# Reading an Acidic Helix: An Antibody Fv Against Arsenate Reductase

Glu82 is the residue to notice first on this target, an arsenate reductase from Flavobacteriaceae. It sits in a helix with Glu85 and Glu89, so the site is strongly acidic, yet Phe68, Leu71, Phe78 and Ile86 give it a greasy side too. A binder here has to satisfy both characters.

The structures and the binding outcomes below are all computed from predicted models; none is measured.

Target sequence: MIVIYHNPDSKNSNSCLEILETSKHDTQKIKYQDKPLDAIKLQKIINILKISPLEIIRTNEPLWKEKFEHLIKSGVEFTDQEYIEIMIEHQELIERPIVINGQKAVIGKQSKKIFEISS

Starting antibody Fv: VH: QVQLQQSGAELARPGASVKLSCKASGYTDTRYSINWVKQRTGQGLEWIGEISMSVGFTYYNEKFKGKATLTADKSSSTAYMQLSSLTSEDSAVYFCTRSPSYFSPEPNPFDYWGQGTLVTVSA VL: QAVVTQESALTTSPGETVTLTCRSSTGAVADIYYANWVQEKPDHLFTGLIGGTSSRAPGVPARFSGSLIGDKAALTITGAQTEDEAIYFCALKGIRNAVFGGGTKLTVL

Folding the sequences together gives this model.
């Protein structure tokens, strides 16, 4: 079973969802507005992706620029745990889609590689 | 109704350790931290540190690193503080108090307080 | 690091408006710290009054308000009552730390 964490307001997320629907794979669809990611699940996703937490933050969001970018410019260096806390409190900052098949995952613009995890 | 219930008074000798508990009840959301605060007679409040009840992240006041160790049992909603290598300077009342994450839009840190636990270190 | 300074004591009368202040040794309170106010009544009865600098906690009487005045945080009691006699602590909460002030003993005569 393939799990997709999607944002219905995102073109990348919607394109990925369309590909999965036409592929006839069994797919569980999770909207972030309905079921926010918790810290345990987010940590597992980061581990599967093998990236830093910062790499999954949507830093072009107005919230990020207004609230968190100013802290960084003033010299704050967030830890990995603090990046996770920021995302848990502000779900819109988490890059989507996130597509998981067992121990394989793809995120954001890399969703074009969905066939690498669908097999 | 939110409550923080702390463990009972401790009497210990110098060099010993004690472990205090703080049990939270009445919460529906686990996205908070338990903060520990020291109050000595005739002195103000000193923040010791905090532990996230959701993921277990800890932050310590540098003064208390090596003195205090914070842990949590999420299944019982209980936070613990172990004080090690006790001296007379550790005799105080210790409080637990709740805070949302710094990053939370909820603005009410230190809203609920435990009743305090008296620790007496005596030869 | 940061030292939080409060008035050590203030005296007021029932019906009067009194303002308690809270200043950080490291500069403006509004930058990276939330200012918070906690009331201590006898027998270690602590109650959170104000969080996030100006947000009144649920159940706290409307006579308590929090604000920023210049580079300081302020707690204002409009129409003080005799039961407001207590010690008031300011706490600055940052990302990784918190610092309590020395407390202001408010006497209501």
């Amino acid at each position: 079973m393939i799990v997709i964490y999607h944002n219905p307001d995102s073109k990348n997320s919607n394109s990925c969802l369309e590909i999965l629907e036409t592929s006839k794979h069994d797919t569980q669809k999770i909207k972030y507005q309905d079921k926010p990611l918790d810290a345990i699940k987010l940590q597992k996703i980061i581990n599967i992706l093998k990236i830093s937490p910062l790499e999954i933050i949507r830093t072009n969001e107005p919230l990020w620029k207004e609230k968190f970018e100013h802290l960084i410019k003033s010299g704050v260096e967030f830890t990995d745990q603090e990046y996770i806390e920021i995302m848990i409190e502000h779900q819109e900052l988490i890059e989507r889609p996130i597509v998981i098949n067992g121990q394989k995952a793809v995120i954001g613009k890399q969703s074009k590689k969905i066939f690498e995890i669908s097999s | 109704q939110v409550q923080l219930q702390q463990s009972g008074a401790e009497l210990a000798r110098p060099g010993a350790s004690v472990k205090l508990s703080c049990k939270a009840s009445g919460y529906t959301d686990t996205r908070y931290s338990i903060n520990w605060v020291k109050q000595r007679t005739g002195q103000g409040l000193e923040w010791i540190g905090e532990i996230s009840m959701s993921v277990g992240f800890t932050y310590y006041n540098e003064k208390f690193k090596g003195k205090a160790t914070l842990t949590a049992d999420k299944s019982s909603s209980t936070a613990y503080m172990q004080l090690s290598s006790l001296t007379s300077e550790d005799s105080a009342v210790y409080f637990c108090t709740r805070s949302p994450s710094y990053f939370s839009p909820e603005p009410n840190p230190f809203d609920y307080w435990g009743q305090g636990t008296l620790v007496t270190v005596s030869a | 690091q940061a030292v939080v300074t409060q008035e050590s004591a203030l005296t007021t009368s029932p019906g009067e408006t009194v303002t308690l202040t809270c200043r950080s040794s490291t500069g403006a309170v509004a930058d990276i710290y939330y200012a918070n106010w906690v009331q201590e009544k006898p027998d270690h009865l602590f109650t959170g009054l104000i969080g996030g600098t100006s947000s009144r906690a649920p159940g706290v009487p409307a006579r308590f308000s929090g604000s920023l005045i210049g580079d300081k945080a302020a707690l204002t009691i409009t129409g003080a009552q005799t039961e407001d006699e207590a010690i008031y602590f300011c706490a600055l909460k940052g990302i990784r730390n918190a610092v309590f002030g020395g407390g202001t003993k408010l006497t209501v005569l």

Binder residues carry the prefix H: (heavy chain) or L: (light chain); residues without a prefix belong to the target. Numbering simply counts along each chain.

In the starting model, both chains reach Glu82. H:Tyr59 hydrogen-bonds to it, L:Arg96 forms a salt bridge with it, and L:Ile95 and H:Phe103 pack against it. H:Phe103 also covers Phe68, Phe78, Glu85 and Ile86, while H:Arg31 pairs with Glu89. This design is the first reference.

## L:I95L with L:R96N

The first candidate carries two mutations in CDR-L3, L:I95L and L:R96N, and its predicted binding is greatly reduced. In the reference, L:Ile95 packs on Glu82, while L:Arg96 bridges to Glu82 and hydrogen-bonds to the backbone of Glu77. The model of the candidate is too uncertain to show what replaces these contacts. Asparagine has no charge to offer Glu82, which may matter, but the pair cannot be separated. The reference stays.

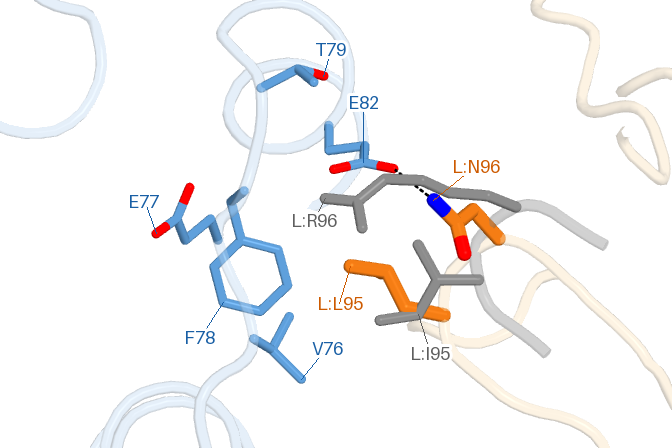
Close-up of L:I95L and L:R96N with target residues Val76, Glu77, Phe78, Thr79 and Glu82; old side chains are gray, new ones orange and target residues blue. Dashes in these pictures mark polar contacts in a single prediction; the text follows the consensus of the predictions, so the two can differ.

## L:I95T

With L:I95T alone, computed binding goes down sharply against the same reference. The isoleucine packs on Glu82; with threonine, the binder is no longer placed reliably. Threonine is smaller and more polar, so a loss of greasy surface is a plausible cause. The reference is kept.

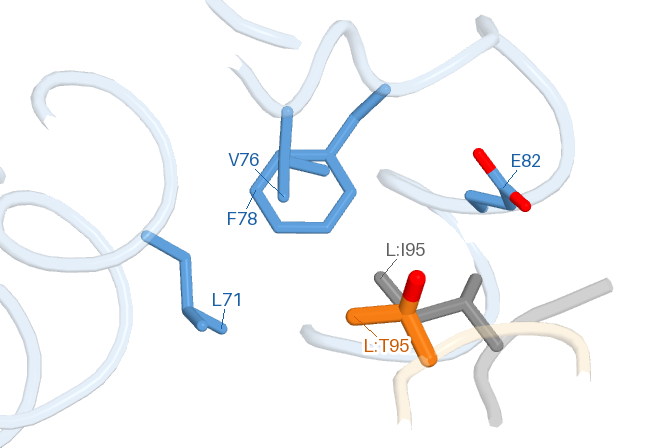
Close-up of L:I95T with target residues Leu71, Val76, Phe78 and Glu82.

## H:S104V

H:S104V, in CDR-H3, leaves predicted binding reduced, though not drastically. H:Ser104 only grazes Glu89 in the reference. H:Val104 instead makes a hydrogen bond through its backbone to Lys67, and H:Arg31 now packs on Glu89, but L:Ile32 loses its packing on Leu71. Valine is bulkier than serine and cannot hydrogen-bond through its side chain, which may suit a spot beside a glutamate poorly. The reference does not change.

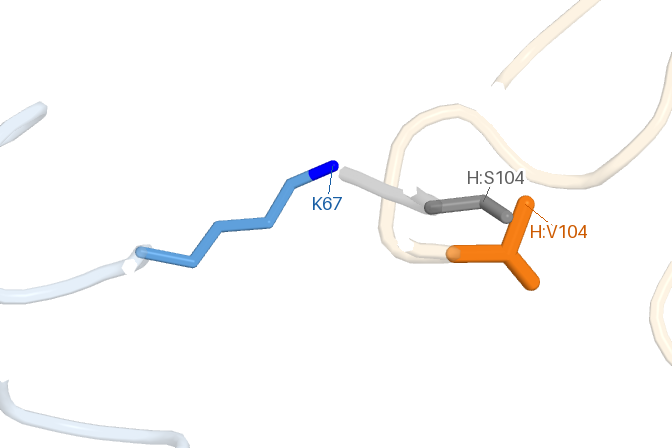
Close-up of H:S104V with target residue Lys67, the old binder laid onto the new pose.

## H:Y102N

For H:Y102N, also in CDR-H3, predicted binding is essentially unchanged. The tyrosine makes only marginal contact with Leu71, whereas the asparagine hydrogen-bonds to Glu85. Around it, H:Phe57 gains packing on Ile84, H:Tyr59 trades its hydrogen bond to Glu82 for bonds to Gln81 and Glu85, and H:Ser101 leaves Glu89. Gains and losses seem to cancel. With no clear advantage, the candidate is set aside.

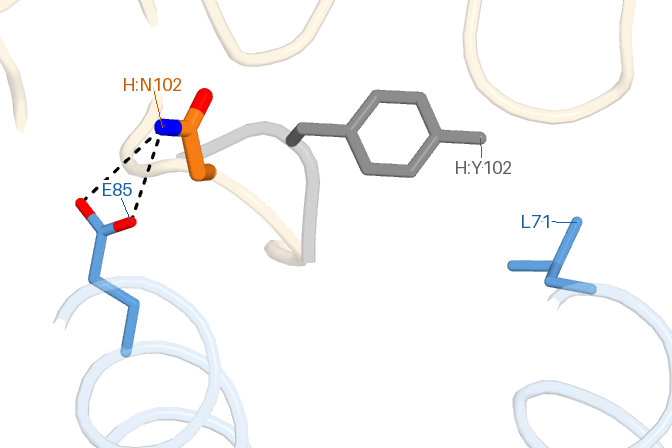
Close-up of H:Y102N with target residues Leu71 and Glu85.

## H:F103M

The mutation H:F103M makes computed binding go down by a large margin. H:Phe103, in CDR-H3, packs on Phe68, Phe78, Glu82, Glu85 and Ile86, and its backbone hydrogen-bonds to His90. With methionine, the model gives no trustworthy placement. Methionine is hydrophobic but not aromatic, so the flat ring itself may be what the site requires. The reference holds.

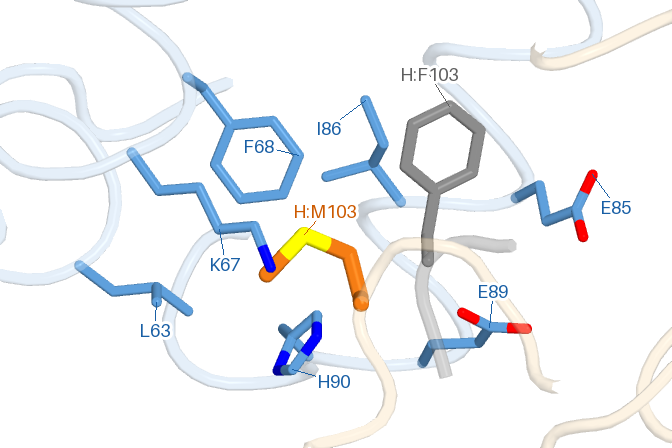
Close-up of H:F103M with target residues Leu63, Lys67, Phe68, Glu85, Ile86, Glu89 and His90.

## H:R31Q with L:Y34Q and L:I95N

Three mutations arrive together: H:R31Q in CDR-H1, L:Y34Q in CDR-L1 and L:I95N in CDR-L3. Predicted binding is strongly reduced. The reference has H:Arg31 packed on Ile88 and paired with Glu89, L:Tyr34 just brushing Lys67, and L:Ile95 against Glu82; none of the replacements can be placed with confidence. Asparagine at L:95 is polar, like the threonine that fails there alone, so it is a plausible contributor, but the others cannot be cleared. The reference remains.

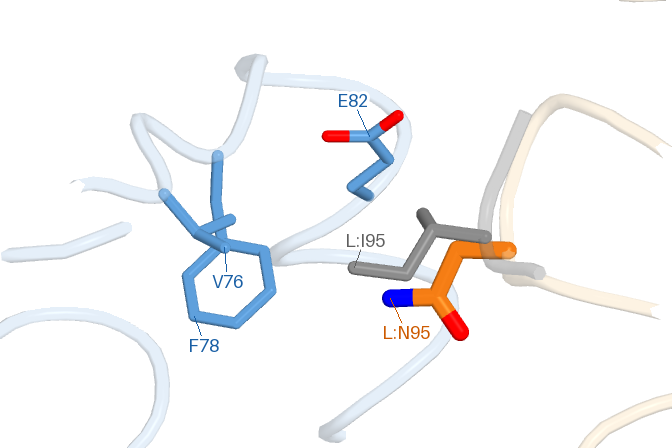
Close-up of L:I95N with target residues Val76, Phe78 and Glu82, the variant laid onto the earlier design's pose.

## H:S52H with H:E106K

This candidate joins H:S52H in CDR-H2 to H:E106K in CDR-H3, and predicted binding is improved. Neither original residue has a steady contact with the target. H:His52 now hydrogen-bonds to Glu85, H:Lys106 still touches nothing steadily, and H:Arg31 adds a hydrogen bond to the backbone of Ile88. Histidine and lysine probably suit an acidic surface better than serine and glutamate do, though the two contributions are not separated. Both mutations are carried forward in the new reference.

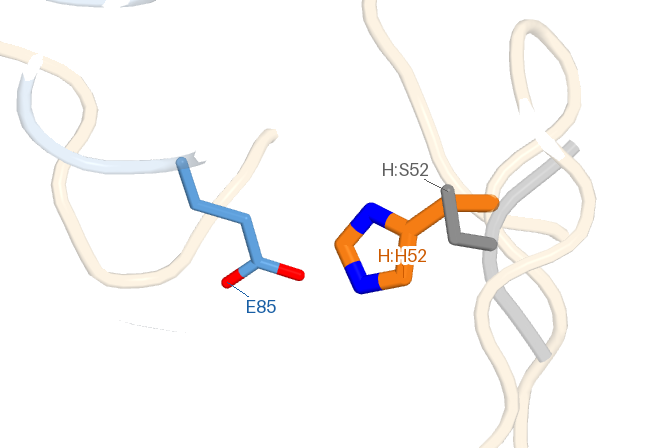
Close-up of H:S52H with target residue Glu85.

## H:S33N with H:S54L

Adding H:S33N in CDR-H1 and H:S54L in CDR-H2 to the new reference makes computed binding go down. H:Ser33 has no steady contact before or after its change, and H:Ser54 loses only a faint touch on Ile40. The larger shifts are elsewhere: H:Arg31 gives up its hydrogen bond to Ile88 and its salt bridge with Glu89, and H:His52 lets go of Glu85. Against that, H:Phe57 packs on Ile84 and H:Tyr59 hydrogen-bonds to Glu85. The lost polar ties may outweigh the gains, but neither mutation can be blamed alone. The reference is retained.

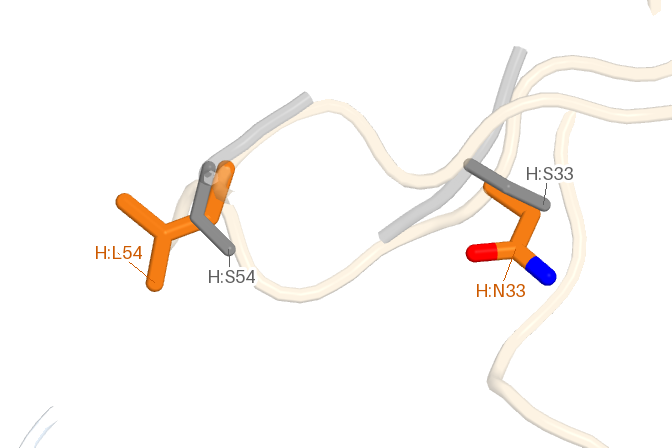
Close-up of H:S54L and H:S33N, with no target residue close enough to be drawn.

## H:R31N with H:S33N and H:M53L

H:R31N and H:S33N in CDR-H1 combine with H:M53L in CDR-H2, and computed binding goes up. H:Arg31 held Glu89 by a salt bridge; H:Asn31 keeps a hydrogen bond to it without the charge. Positions H:33 and H:53 show no steady contact either way. H:Phe57 gains packing on Ala39 and Ile84, and H:Tyr59 gains a hydrogen bond to Glu85, while H:His52 loses its own. These contacts do not fully explain a gain that comes despite a lost salt bridge. They do show that H:Asn33 is compatible with a better prediction. All three mutations enter the reference.

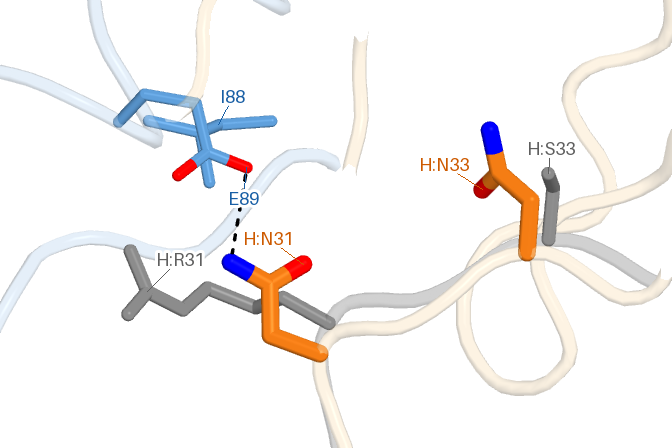
Close-up of H:R31N and H:S33N with target residues Ile88 and Glu89.

## H:F103E

H:F103E puts a glutamate in the central CDR-H3 position, and predicted binding is heavily reduced. The phenylalanine has the same broad packing as before, plus its backbone bond to His90; the glutamate's model is not dependable enough to read. A negative charge placed near Glu82 and Glu85 would be expected to repel them. The reference stands.

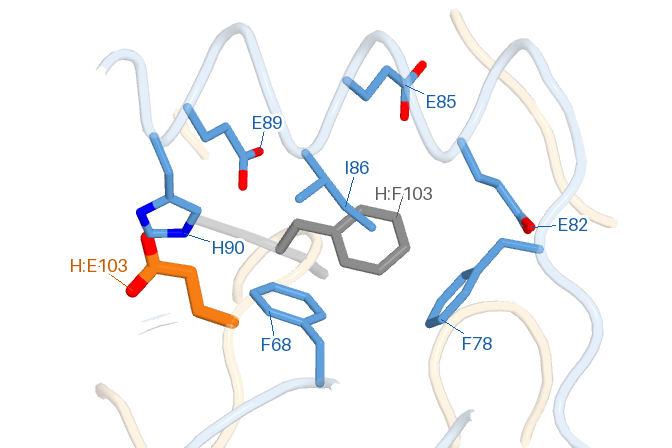
Close-up of H:F103E with target residues Phe68, Phe78, Glu82, Glu85, Ile86, Glu89 and His90.

## H:N33S with H:V55T

Here H:N33S returns CDR-H1 to its original serine while H:V55T alters CDR-H2, and predicted binding is reduced. H:Thr55 still packs on Ala39, as H:Val55 does, and position H:33 remains without steady contact. The losses lie nearby: H:Asn31 releases Glu89, H:Phe57 leaves Ala39, and H:Ser101 drops its hydrogen bond to Glu85. Why they follow is not evident from the contacts, and the two mutations are not separable. The reference persists.

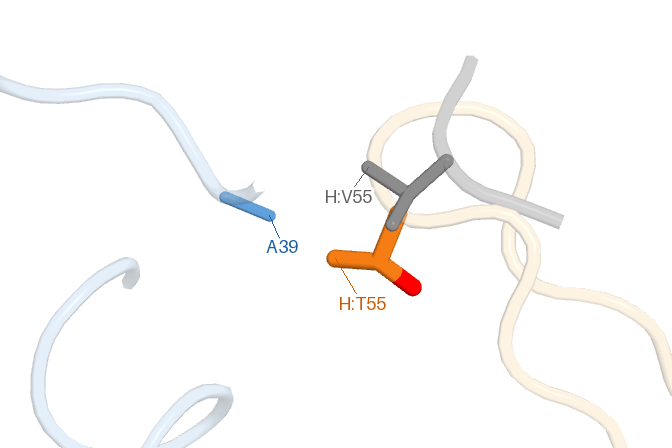
Close-up of H:V55T with target residue Ala39.

## H:S104Y

H:S104Y sends computed binding down steeply. In the current reference, H:Ser104 both hydrogen-bonds to and packs on Glu89. H:Tyr104 keeps the packing but loses the bond, and H:Ser101 loses its hydrogen bond to Glu85. Tyrosine also has a hydroxyl, so size is the likelier problem, in line with the milder loss from valine. The reference is unaltered.

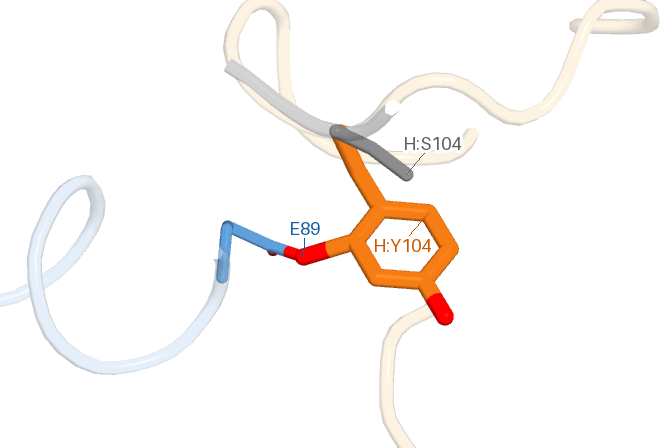
Close-up of H:S104Y with target residue Glu89.

## H:N31F with H:F103V

Pairing H:N31F in CDR-H1 with H:F103V in CDR-H3 leaves predicted binding much reduced. The reference's hydrogen bond from H:Asn31 to Glu89 and the wide packing of H:Phe103 can no longer be traced in a reliable model. Valine is smaller than phenylalanine and lacks its ring, which fits the earlier failures at H:103, but H:Phe31 may contribute. The reference carries on.

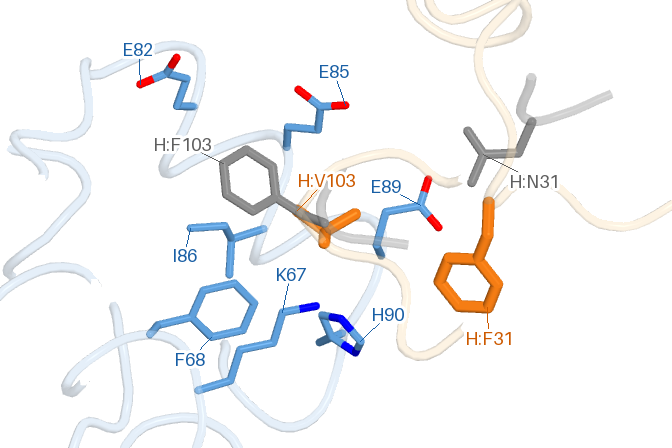
Close-up of H:F103V and H:N31F with target residues Lys67, Phe68, Glu82, Glu85, Ile86, Glu89 and His90.

## H:N31R with H:Y59N and L:I95G

H:N31R restores the original arginine in CDR-H1, H:Y59N changes CDR-H2, and L:I95G strips the side chain from CDR-L3. Computed binding goes down by a wide margin. In the reference, H:Tyr59 hydrogen-bonds to Glu82 and Glu85 and packs on Glu85, L:Ile95 packs on Val76 and Glu82, and H:Asn31 bonds to Glu89. The candidate's pose is too doubtful to compare. Losing both a tyrosine ring and an isoleucine side chain plausibly removes too much surface, though no single mutation is isolated. The reference is preserved.

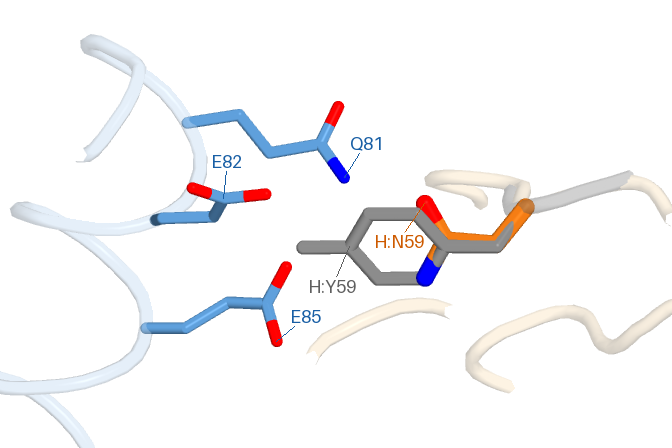
Close-up of H:Y59N with target residues Gln81, Glu82 and Glu85, the variant laid onto the earlier design's pose.

## H:D29F

H:D29F, a lone mutation in CDR-H1, improves predicted binding. Neither aspartate nor phenylalanine has a steady target contact. Elsewhere, H:His52 regains its hydrogen bond to Glu85 and packs on it, and H:Val55 reaches Gln81; in exchange, H:Asn31 loses Glu89 and H:Phe57 loses Ala39 and Ile84. Removing a negative charge may suit this acidic site, although the contacts cannot confirm it. H:Phe29 joins the reference.

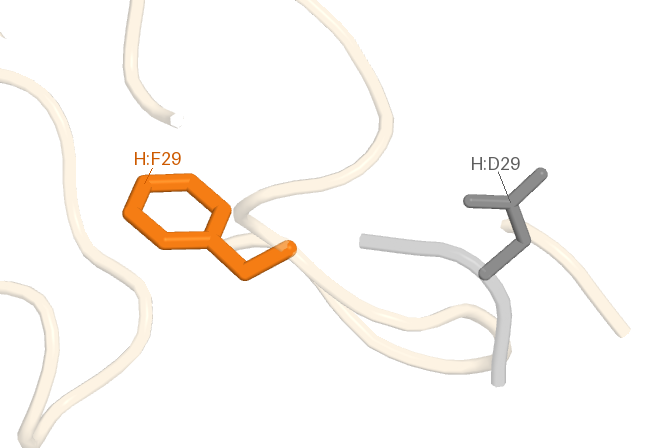
Close-up of H:D29F, the old binder laid onto the new pose, with no target residue close enough to be drawn.

## The Final Design

The last reference is the overall best, with predicted binding far better than the start. It carries H:D29F, H:R31N, H:S33N, H:S52H, H:M53L and H:E106K.

Final design: VH: QVQLQQSGAELARPGASVKLSCKASGYTFTNYNINWVKQRTGQGLEWIGEIHLSVGFTYYNEKFKGKATLTADKSSSTAYMQLSSLTSEDSAVYFCTRSPSYFSPKPNPFDYWGQGTLVTVSA VL: QAVVTQESALTTSPGETVTLTCRSSTGAVADIYYANWVQEKPDHLFTGLIGGTSSRAPGVPARFSGSLIGDKAALTITGAQTEDEAIYFCALKGIRNAVFGGGTKLTVL

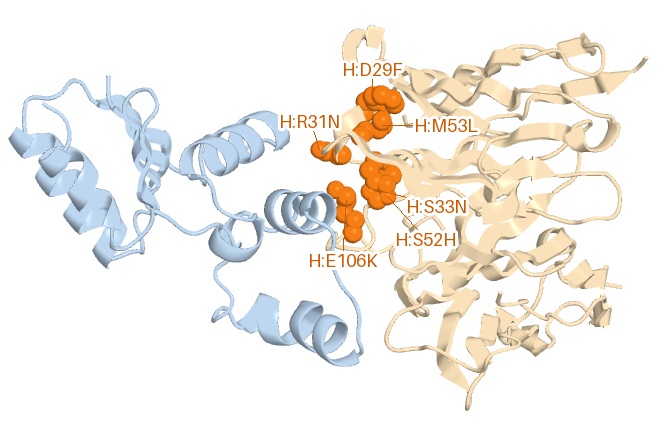
The whole final complex, with the target pale blue, the binder pale orange and the side chains that differ from the start shown as orange spheres.

## What This Target Wants from a Binder

The predictions favor an aromatic anchor at H:103, where phenylalanine covers Phe68, Phe78 and Ile86 beside the glutamates. Methionine and glutamate each fail there alone, and valine fails in company. They also favor isoleucine at L:95: threonine fails alone, while leucine, asparagine and glycine fail only alongside other mutations, so leucine is not fairly tested.

Around the glutamates, the favored side chains are polar or basic. H:104 wants something small and polar beside Glu89, since valine costs some predicted binding and tyrosine much more. H:His52 can serve Glu85, L:Arg96 pairs with Glu82, and H:Tyr59 bonds to Glu82, but each of these was changed only in combination, so their separate worth is uncertain. H:31 accepts asparagine in place of arginine within an improved set, and H:102 tolerates asparagine with no predicted gain.

What to avoid is added negative charge. Glutamate at H:103 is strongly disfavored, and the gains that accompany the loss of H:Asp29 and, less clearly, H:Glu106 point the same way, even though neither position touches the target steadily.